# Side-chain swaps in a nanobody against TALC_00141

The target is the archaeal UPF0235 protein TALC_00141.

Target sequence: MELADVSRRKDGAVEVDVLVSPKASRSGIGGIDEWRKRLIVKVRAPPVEGKANKEVADVFSEVTGCRAAVTSGMTSHQKTVTITGDPDDICARLQKTL

Starting nanobody, numbered sequentially along the chain: QVQLQESGGGLVQTGGSLRLSCKASGRTSDIVATAWSRQAPGKQREFVASIGRILGTEYYSGSVKGRFTVSRDNAKETVYLQMNDLKPEDSAVYYCAAMPPGAGGGFEGRFAYWGRGTQVTVSS

The two are predicted to dock like this:
Amino acid sequence: MELADVSRRKDGAVEVDVLVSPKASRSGIGGIDEWRKRLIVKVRAPPVEGKANKEVADVFSEVTGCRAAVTSGMTSHQKTVTITGDPDDICARLQKTL
Amino acid sequence: QVQLQESGGGLVQTGGSLRLSCKASGRTSDIVATAWSRQAPGKQREFVASIGRILGTEYYSGSVKGRFTVSRDNAKETVYLQMNDLKPEDSAVYYCAAMPPGAGGGFEGRFAYWGRGTQVTVSS
């Protein structure tokens, strides 16, 4: 399963479907969950809505250098992150984490 | 708003070592990466090294790779640059800079906050 199976390229953005693993000892991108078809994201934050969503967004901003935000699934462990920028650059940077 | 303060610069002989510090204050939760850049007289500012705040990913310019190490202490809001095997070519003002989320632009435009700089002088 490839990054393209869990993401969508848009004009000026990439959307990524993620599965959030909260209260982890460290933050990180943990590969692809093939059953849920989501990119696993570990966060240190507890599963309280605002804190986990900010940390998820910040992980993707660090990896890509682009603005990122949780745009769907604000109260769910299954979220969508939207990353604004050049889709080719964003996907290349995300691929390096896998 | 983020404020950055460098320290640890000075005069050192070729082959010596220095450790620079960059202490951040203000809205440090909006920092996603911190970088070191340097500028020698008459030259353009150049990237030296960077470290991510969340994941800790390190990047180095080719000219310093293997000699310099960037590190962080998030509890102290401080990023370090350990400089070993220093050469006269490393003489410059060293700046730390911080990248907020979604900084945009080219590489230098991604760093919105800059320190005042600290002088490093490597004598022959």

All structures and changes in binding described here are computed predictions, not measurements.

## Trial 1

With Ala33 to Ile, Pro101 to Asp and Gly109 to Tyr, interaction with the target is predicted to be favoured. The pose shifts. In CDR1, Ile33 rests against target Glu62, where alanine had no lasting contact. In CDR3, Asp101 replaces a glancing proline and forms a salt bridge with target Lys54, despite the like charge of target Asp58 nearby. Position 109 still makes no stable contact, while binder Thr57 gains a hydrogen bond to Glu62. No swap can take sole credit, and all three enter the parent sequence, the best design so far.

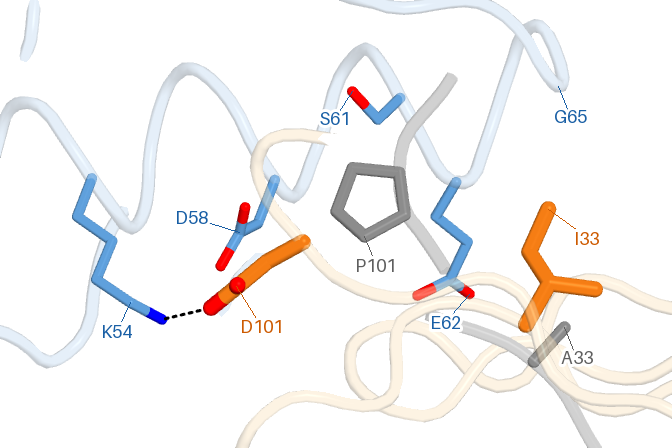
Pro101 to Asp and Ala33 to Ile, with old side chains in grey, new ones in orange and target residues, including Lys54, Asp58 and Glu62, in blue. The close-ups each come from a single predicted structure, whose polar contacts are dashed; the discussion ignores those that don't recur across predictions.

## Trial 2

If Leu55 to Asp and Tyr59 to Asp are tested, the variant should come out far behind the parent sequence. No reliable pose emerges. These CDR2 residues had substantial roles: Leu55 nestled against target Ser27, Val59 and Glu62, while Tyr59 leaned on target Arg93 and hydrogen-bonded to the backbone of target Val63. Placing an acid beside Glu62 is a plausible cost.

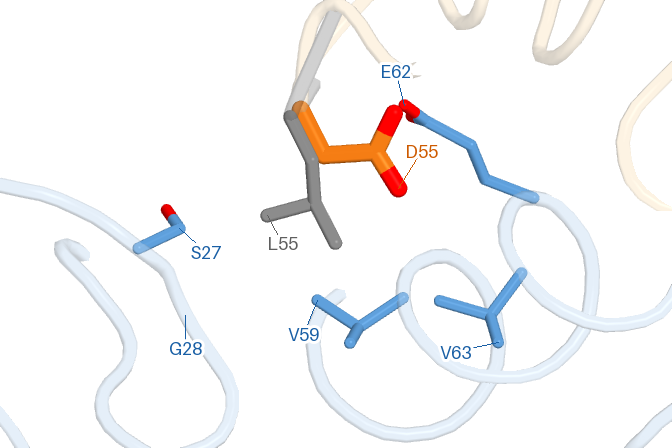
Leu55 to Asp, overlaid on the parent pose near target Ser27, Val59 and Glu62.

## Trial 3

After Gly106 to Asp and Phe107 to Trp, the binder is predicted to bind much more loosely. Neither CDR3 position held a lasting contact before. Asp106 still has none, and Trp107 now touches target Gly65, so the contacts do not explain the drop.

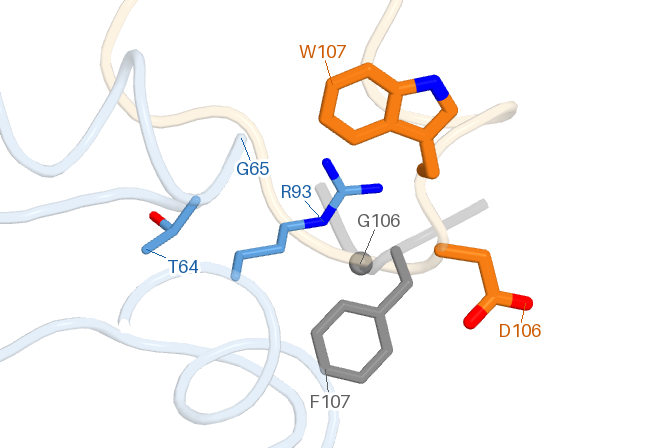
Phe107 to Trp and Gly106 to Asp near target Thr64, Gly65 and Arg93, with the old binder overlaid on the new pose.

## Trial 4

Let's talk about Leu55 to Phe with Gly105 to Val. The pair is predicted to hurt binding badly, leaving no dependable pose. Phenylalanine keeps position 55 hydrophobic, but its ring may not fit leucine's place beside target Val59. Gly105 only grazed target Arg67, though valine could restrict its loop.

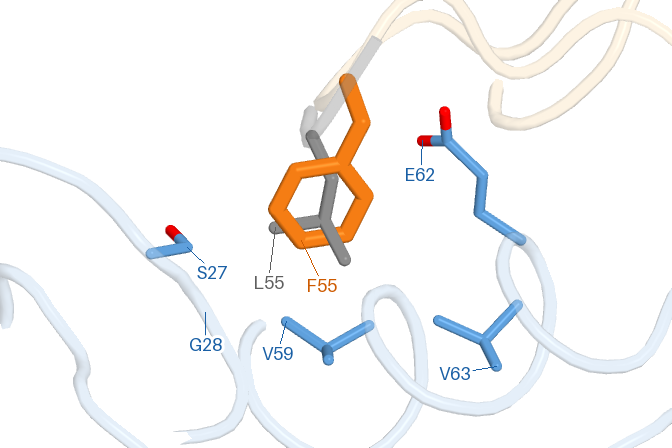
Leu55 to Phe beside target Ser27, Val59 and Glu62.

## Trial 5

With Val32 to His, Gly52 to Arg and Ile54 to His, interaction is predicted to be strongly disfavoured. The model cannot place this binder with confidence. Val32 had lain against target Ser61 and Glu62, Ile54 against target Asp58, and Gly52 just within reach of Glu62. Larger, polar side chains may crowd this stretch of target helix.

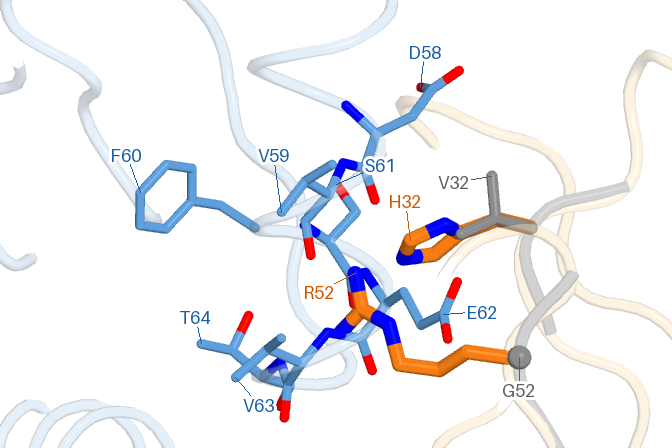
Val32 to His and Gly52 to Arg, overlaid on the parent pose near target Asp58, Ser61 and Glu62.

## Trial 6

A variant with Ile54 to Lys and Phe107 to Ala should come out behind the parent sequence. The new lysine keeps the backbone hydrogen bond to target Glu62 and extends its contacts from target Asp58 to Ser27 and Glu55. It forms no salt bridge with those acids, so its charge may be partly buried without compensation. Position 107 has no stable contact either way.

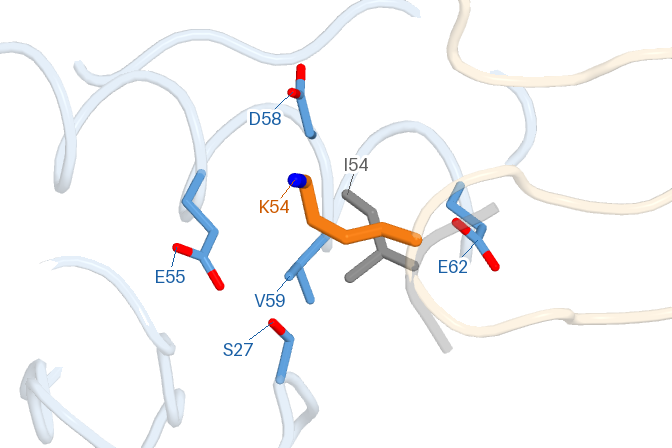
Ile54 to Lys among target Ser27, Glu55 and Asp58.

## Trial 7

After Leu55 to Tyr and Asp101 to Arg, the binder is expected to bind far more loosely, and its pose is uncertain. Another ring takes leucine's place, and a positive charge replaces the acid that paired with target Lys54. Either could be responsible.

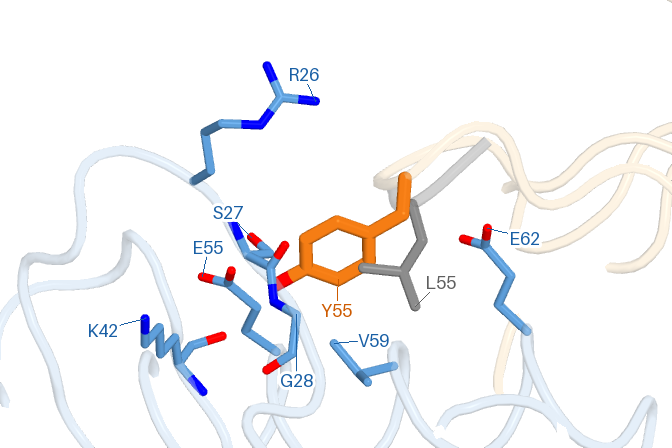
Leu55 to Tyr, overlaid on the parent pose near target Ser27, Val59 and Glu62.

## Trial 8

Consider Ile54 to Leu with Phe107 to Gly. Together they are predicted to help binding. Leu54 retains the contact with target Asp58 and the backbone hydrogen bond to Glu62, and also reaches target Ser27 and Val59. Branching farther from the backbone may let it fit this partly nonpolar patch better. Gly107 makes no lasting contact, but its contribution cannot be separated. Both swaps join the parent sequence.

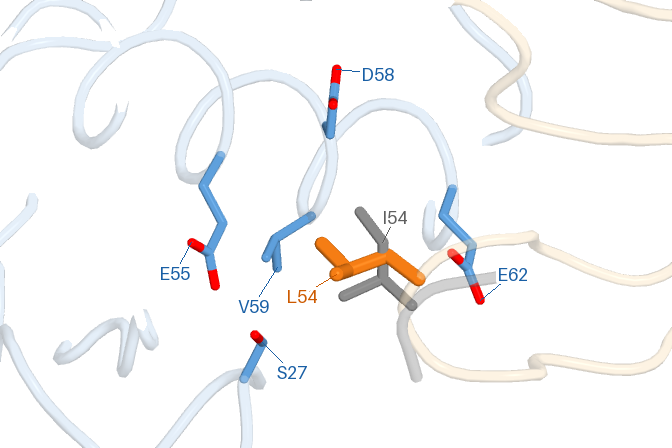
Ile54 to Leu beside target Ser27, Asp58 and Val59.

## Trial 9

With Val32 to Arg, Leu55 to Val and Thr57 to Asn, interaction is expected to be heavily disfavoured. No convincing pose remains. All three original residues touched target Glu62, and Thr57 hydrogen-bonded to it through both backbone and side chain. Valine may be too short to replace Leu55, though the other swaps cloud that inference.

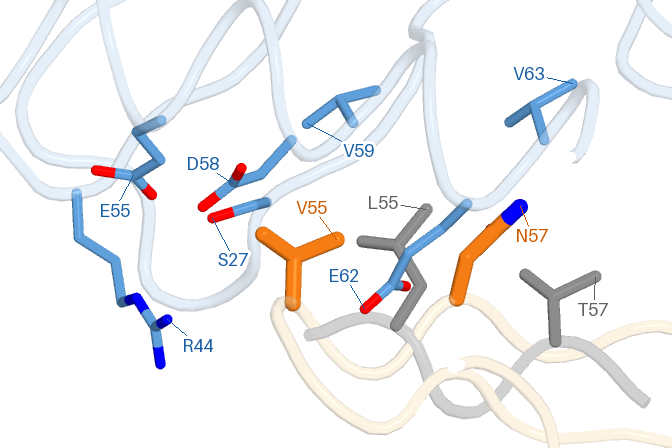
Leu55 to Val and Thr57 to Asn near target Val59, Glu62 and Val63.

## Trial 10

If Leu54 to Asn and Gly104 to Ser are tested, they should fall far behind the parent sequence. Asn54 keeps its backbone hydrogen bond but loses the packing against target Ser27, Asp58 and Val59. Ser104 lacks glycine's backbone hydrogen bond to target Arg67. Neighbouring contacts rearrange, and binder Thr57 loses its side-chain bond to target Glu62. The lost packing is a plausible cause.

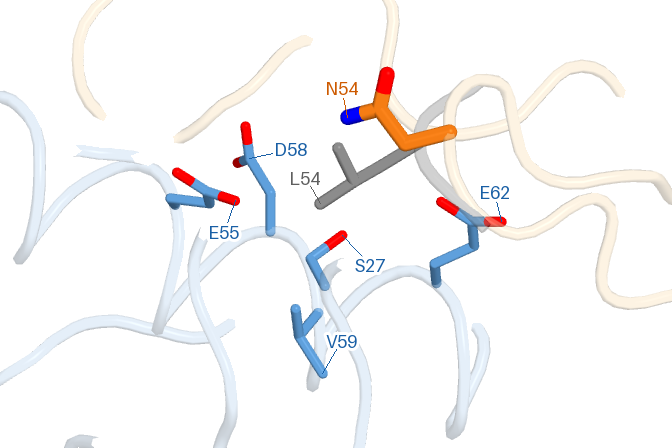
Leu54 to Asn near target Ser27, Asp58 and Val59.

## Trial 11

After Val32 to Ile and Gly104 to Ile, the binder is predicted to bind about as before. Ile32 adds target Asp58 to valine's contacts with Ser61 and Glu62, while Ile104 gives up the bond to target Arg67. Elsewhere, binder Arg110 meets target Cys66 and binder Met99 leaves Ser61. Gains and losses may cancel, and the parent sequence stays.

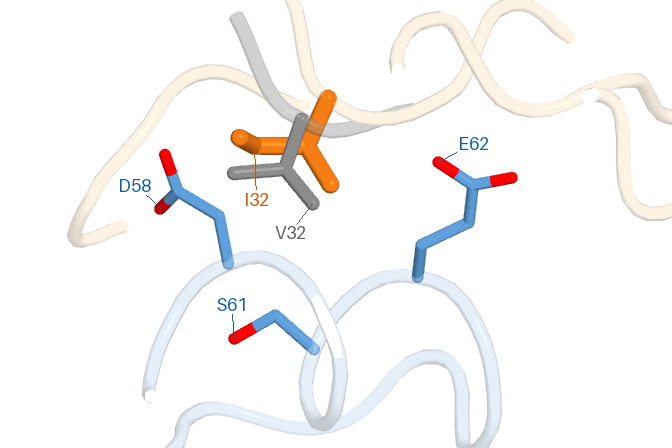
Val32 to Ile against target Asp58, Ser61 and Glu62.

## Trial 12

Let's talk about Gly52 to Asn, Leu54 to Gln and Ala103 to Gln. They are predicted to hurt binding severely, with no trustworthy pose. Gly52 only brushed target Glu62, as Ala103 did target Arg67, but larger residues may not fit there. Position 54 again trades its hydrocarbon for a polar group.

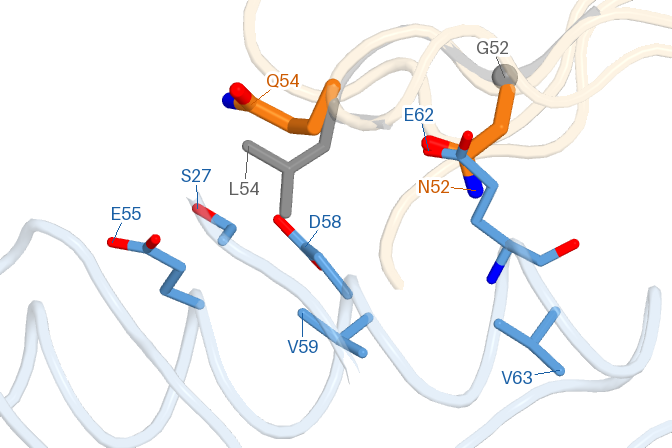
Leu54 to Gln and Gly52 to Asn, overlaid on the parent pose near target Asp58, Val59 and Glu62.

## Trial 13

With Ile33 to Leu, Gly52 to Ser and Arg53 to Tyr, interaction is predicted to be sharply disfavoured. The binder's placement becomes unreliable. Ile33 had pressed against target Glu62, which the other two only skimmed. Even serine may be too large at 52, although it is not tested alone.

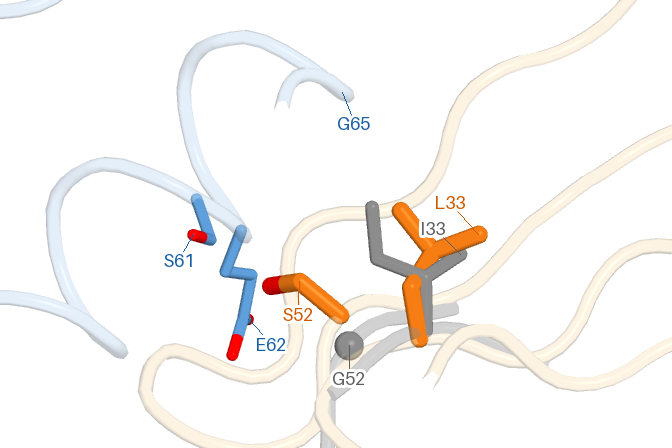
Ile33 to Leu and Gly52 to Ser, overlaid on the parent pose near target Ser61, Glu62 and Gly65.

## Trial 14

Tested together, Gly52 to Arg and Gly105 to Trp should land far behind the parent sequence. Again there is no credible pose. Bulky residues replace glycines that lay close to target Glu62 and Arg67, respectively. Both positions may need glycine's small size or backbone freedom.

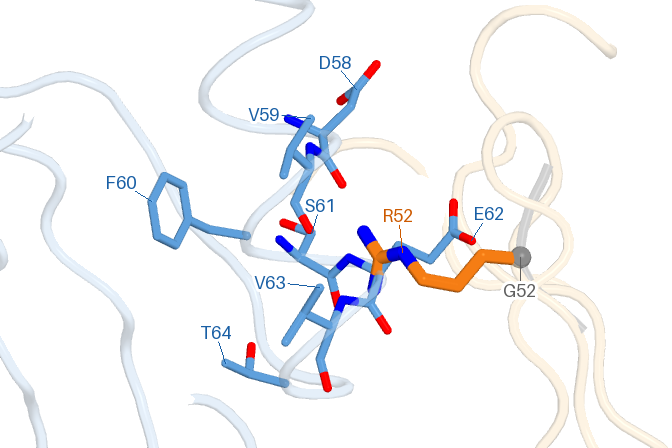
Gly52 to Arg, overlaid on the parent pose beside target Asp58 through Thr64.

## Trial 15

After Thr57 to Asn and Ala103 to Val, the binder is predicted to bind more loosely. Asn57 keeps the backbone hydrogen bond to target Glu62 but loses threonine's packing and side-chain bond. Binder Tyr59 also loses its bond to the target Val63 backbone, and Val103 no longer skims target Arg67. A looser CDR2 may explain the decline.

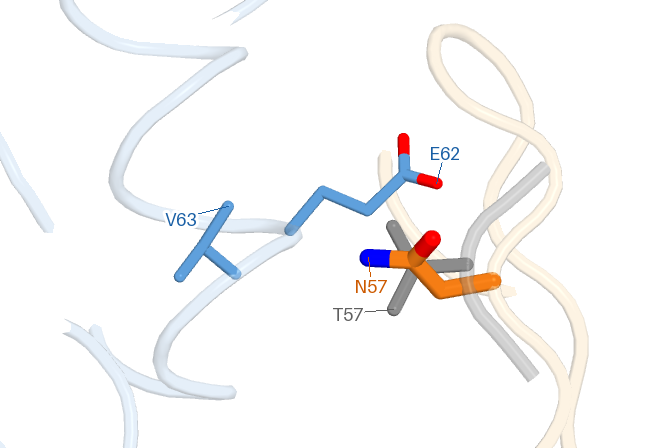
Thr57 to Asn near target Glu62 and Val63.

## Trial 16

Consider Thr57 to Ile with Tyr59 to Glu. The pair is predicted to help binding. Ile57 gives up the side-chain hydrogen bond to target Glu62, keeps the backbone one, and lies against both Glu62 and target Val63. Compared with asparagine, this suggests packing matters more here than polarity. Glu59 trades tyrosine's contacts for a salt bridge with target Arg93. Aspartate fared badly here in trial 2, but it is shorter and came with the loss of Leu55. Both swaps are kept.

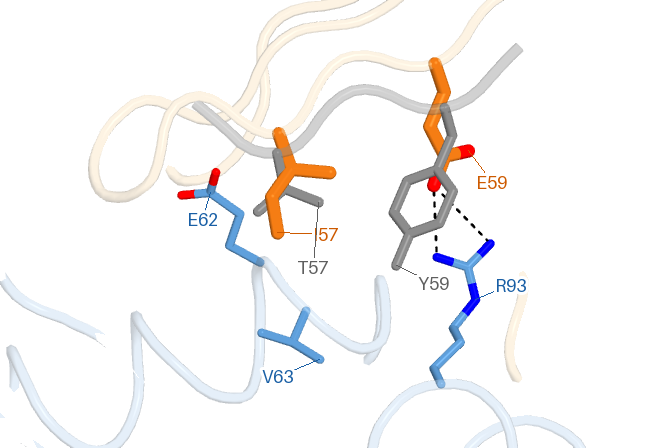
Thr57 to Ile and Tyr59 to Glu beside target Glu62, Val63 and Arg93.

## What this target wants

The best design combines the swaps of trials 1, 8 and 16. It has a confidently modelled interface and is predicted to bind far better than the starting nanobody.

Final sequence: QVQLQESGGGLVQTGGSLRLSCKASGRTSDIVITAWSRQAPGKQREFVASIGRLLGIEEYSGSVKGRFTVSRDNAKETVYLQMNDLKPEDSAVYYCAAMPDGAGGGGEYRFAYWGRGTQVTVSS

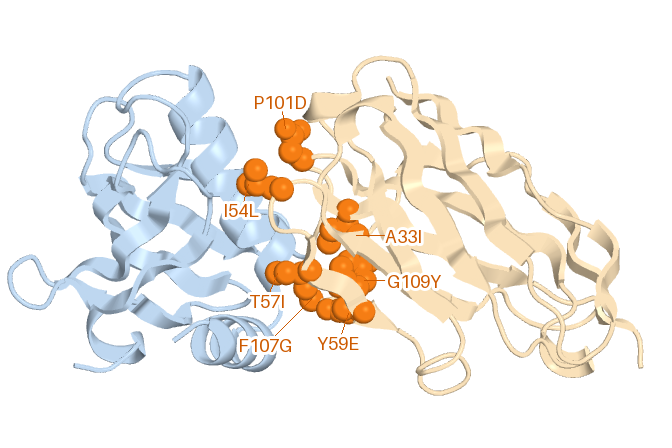
The final complex, with the target in pale blue, the binder in pale orange and side chains that differ from the start as orange spheres.

The predictions favour an interface centred on target Glu62, held by backbone hydrogen bonds from binder residues 54 to 57. Around it, they favour aliphatic side chains: Val or Ile at 32, Ile at 33 and 57, and Leu at 54 and 55. At the edges, they favour acids facing the target's basic residues, with binder Asp101 meeting Lys54 and binder Glu59 meeting Arg93. Binder Ser29 and Gly104 add backbone hydrogen bonds to target Lys54 and Arg67, and binder Met99 covers target Gly65.

The predictions argue against replacing Leu55, Gly52 or Gly105, and against polar or charged residues at 32 and 54, even though the target surface there is acidic. Because every swap is tested alongside others, these preferences remain inferences.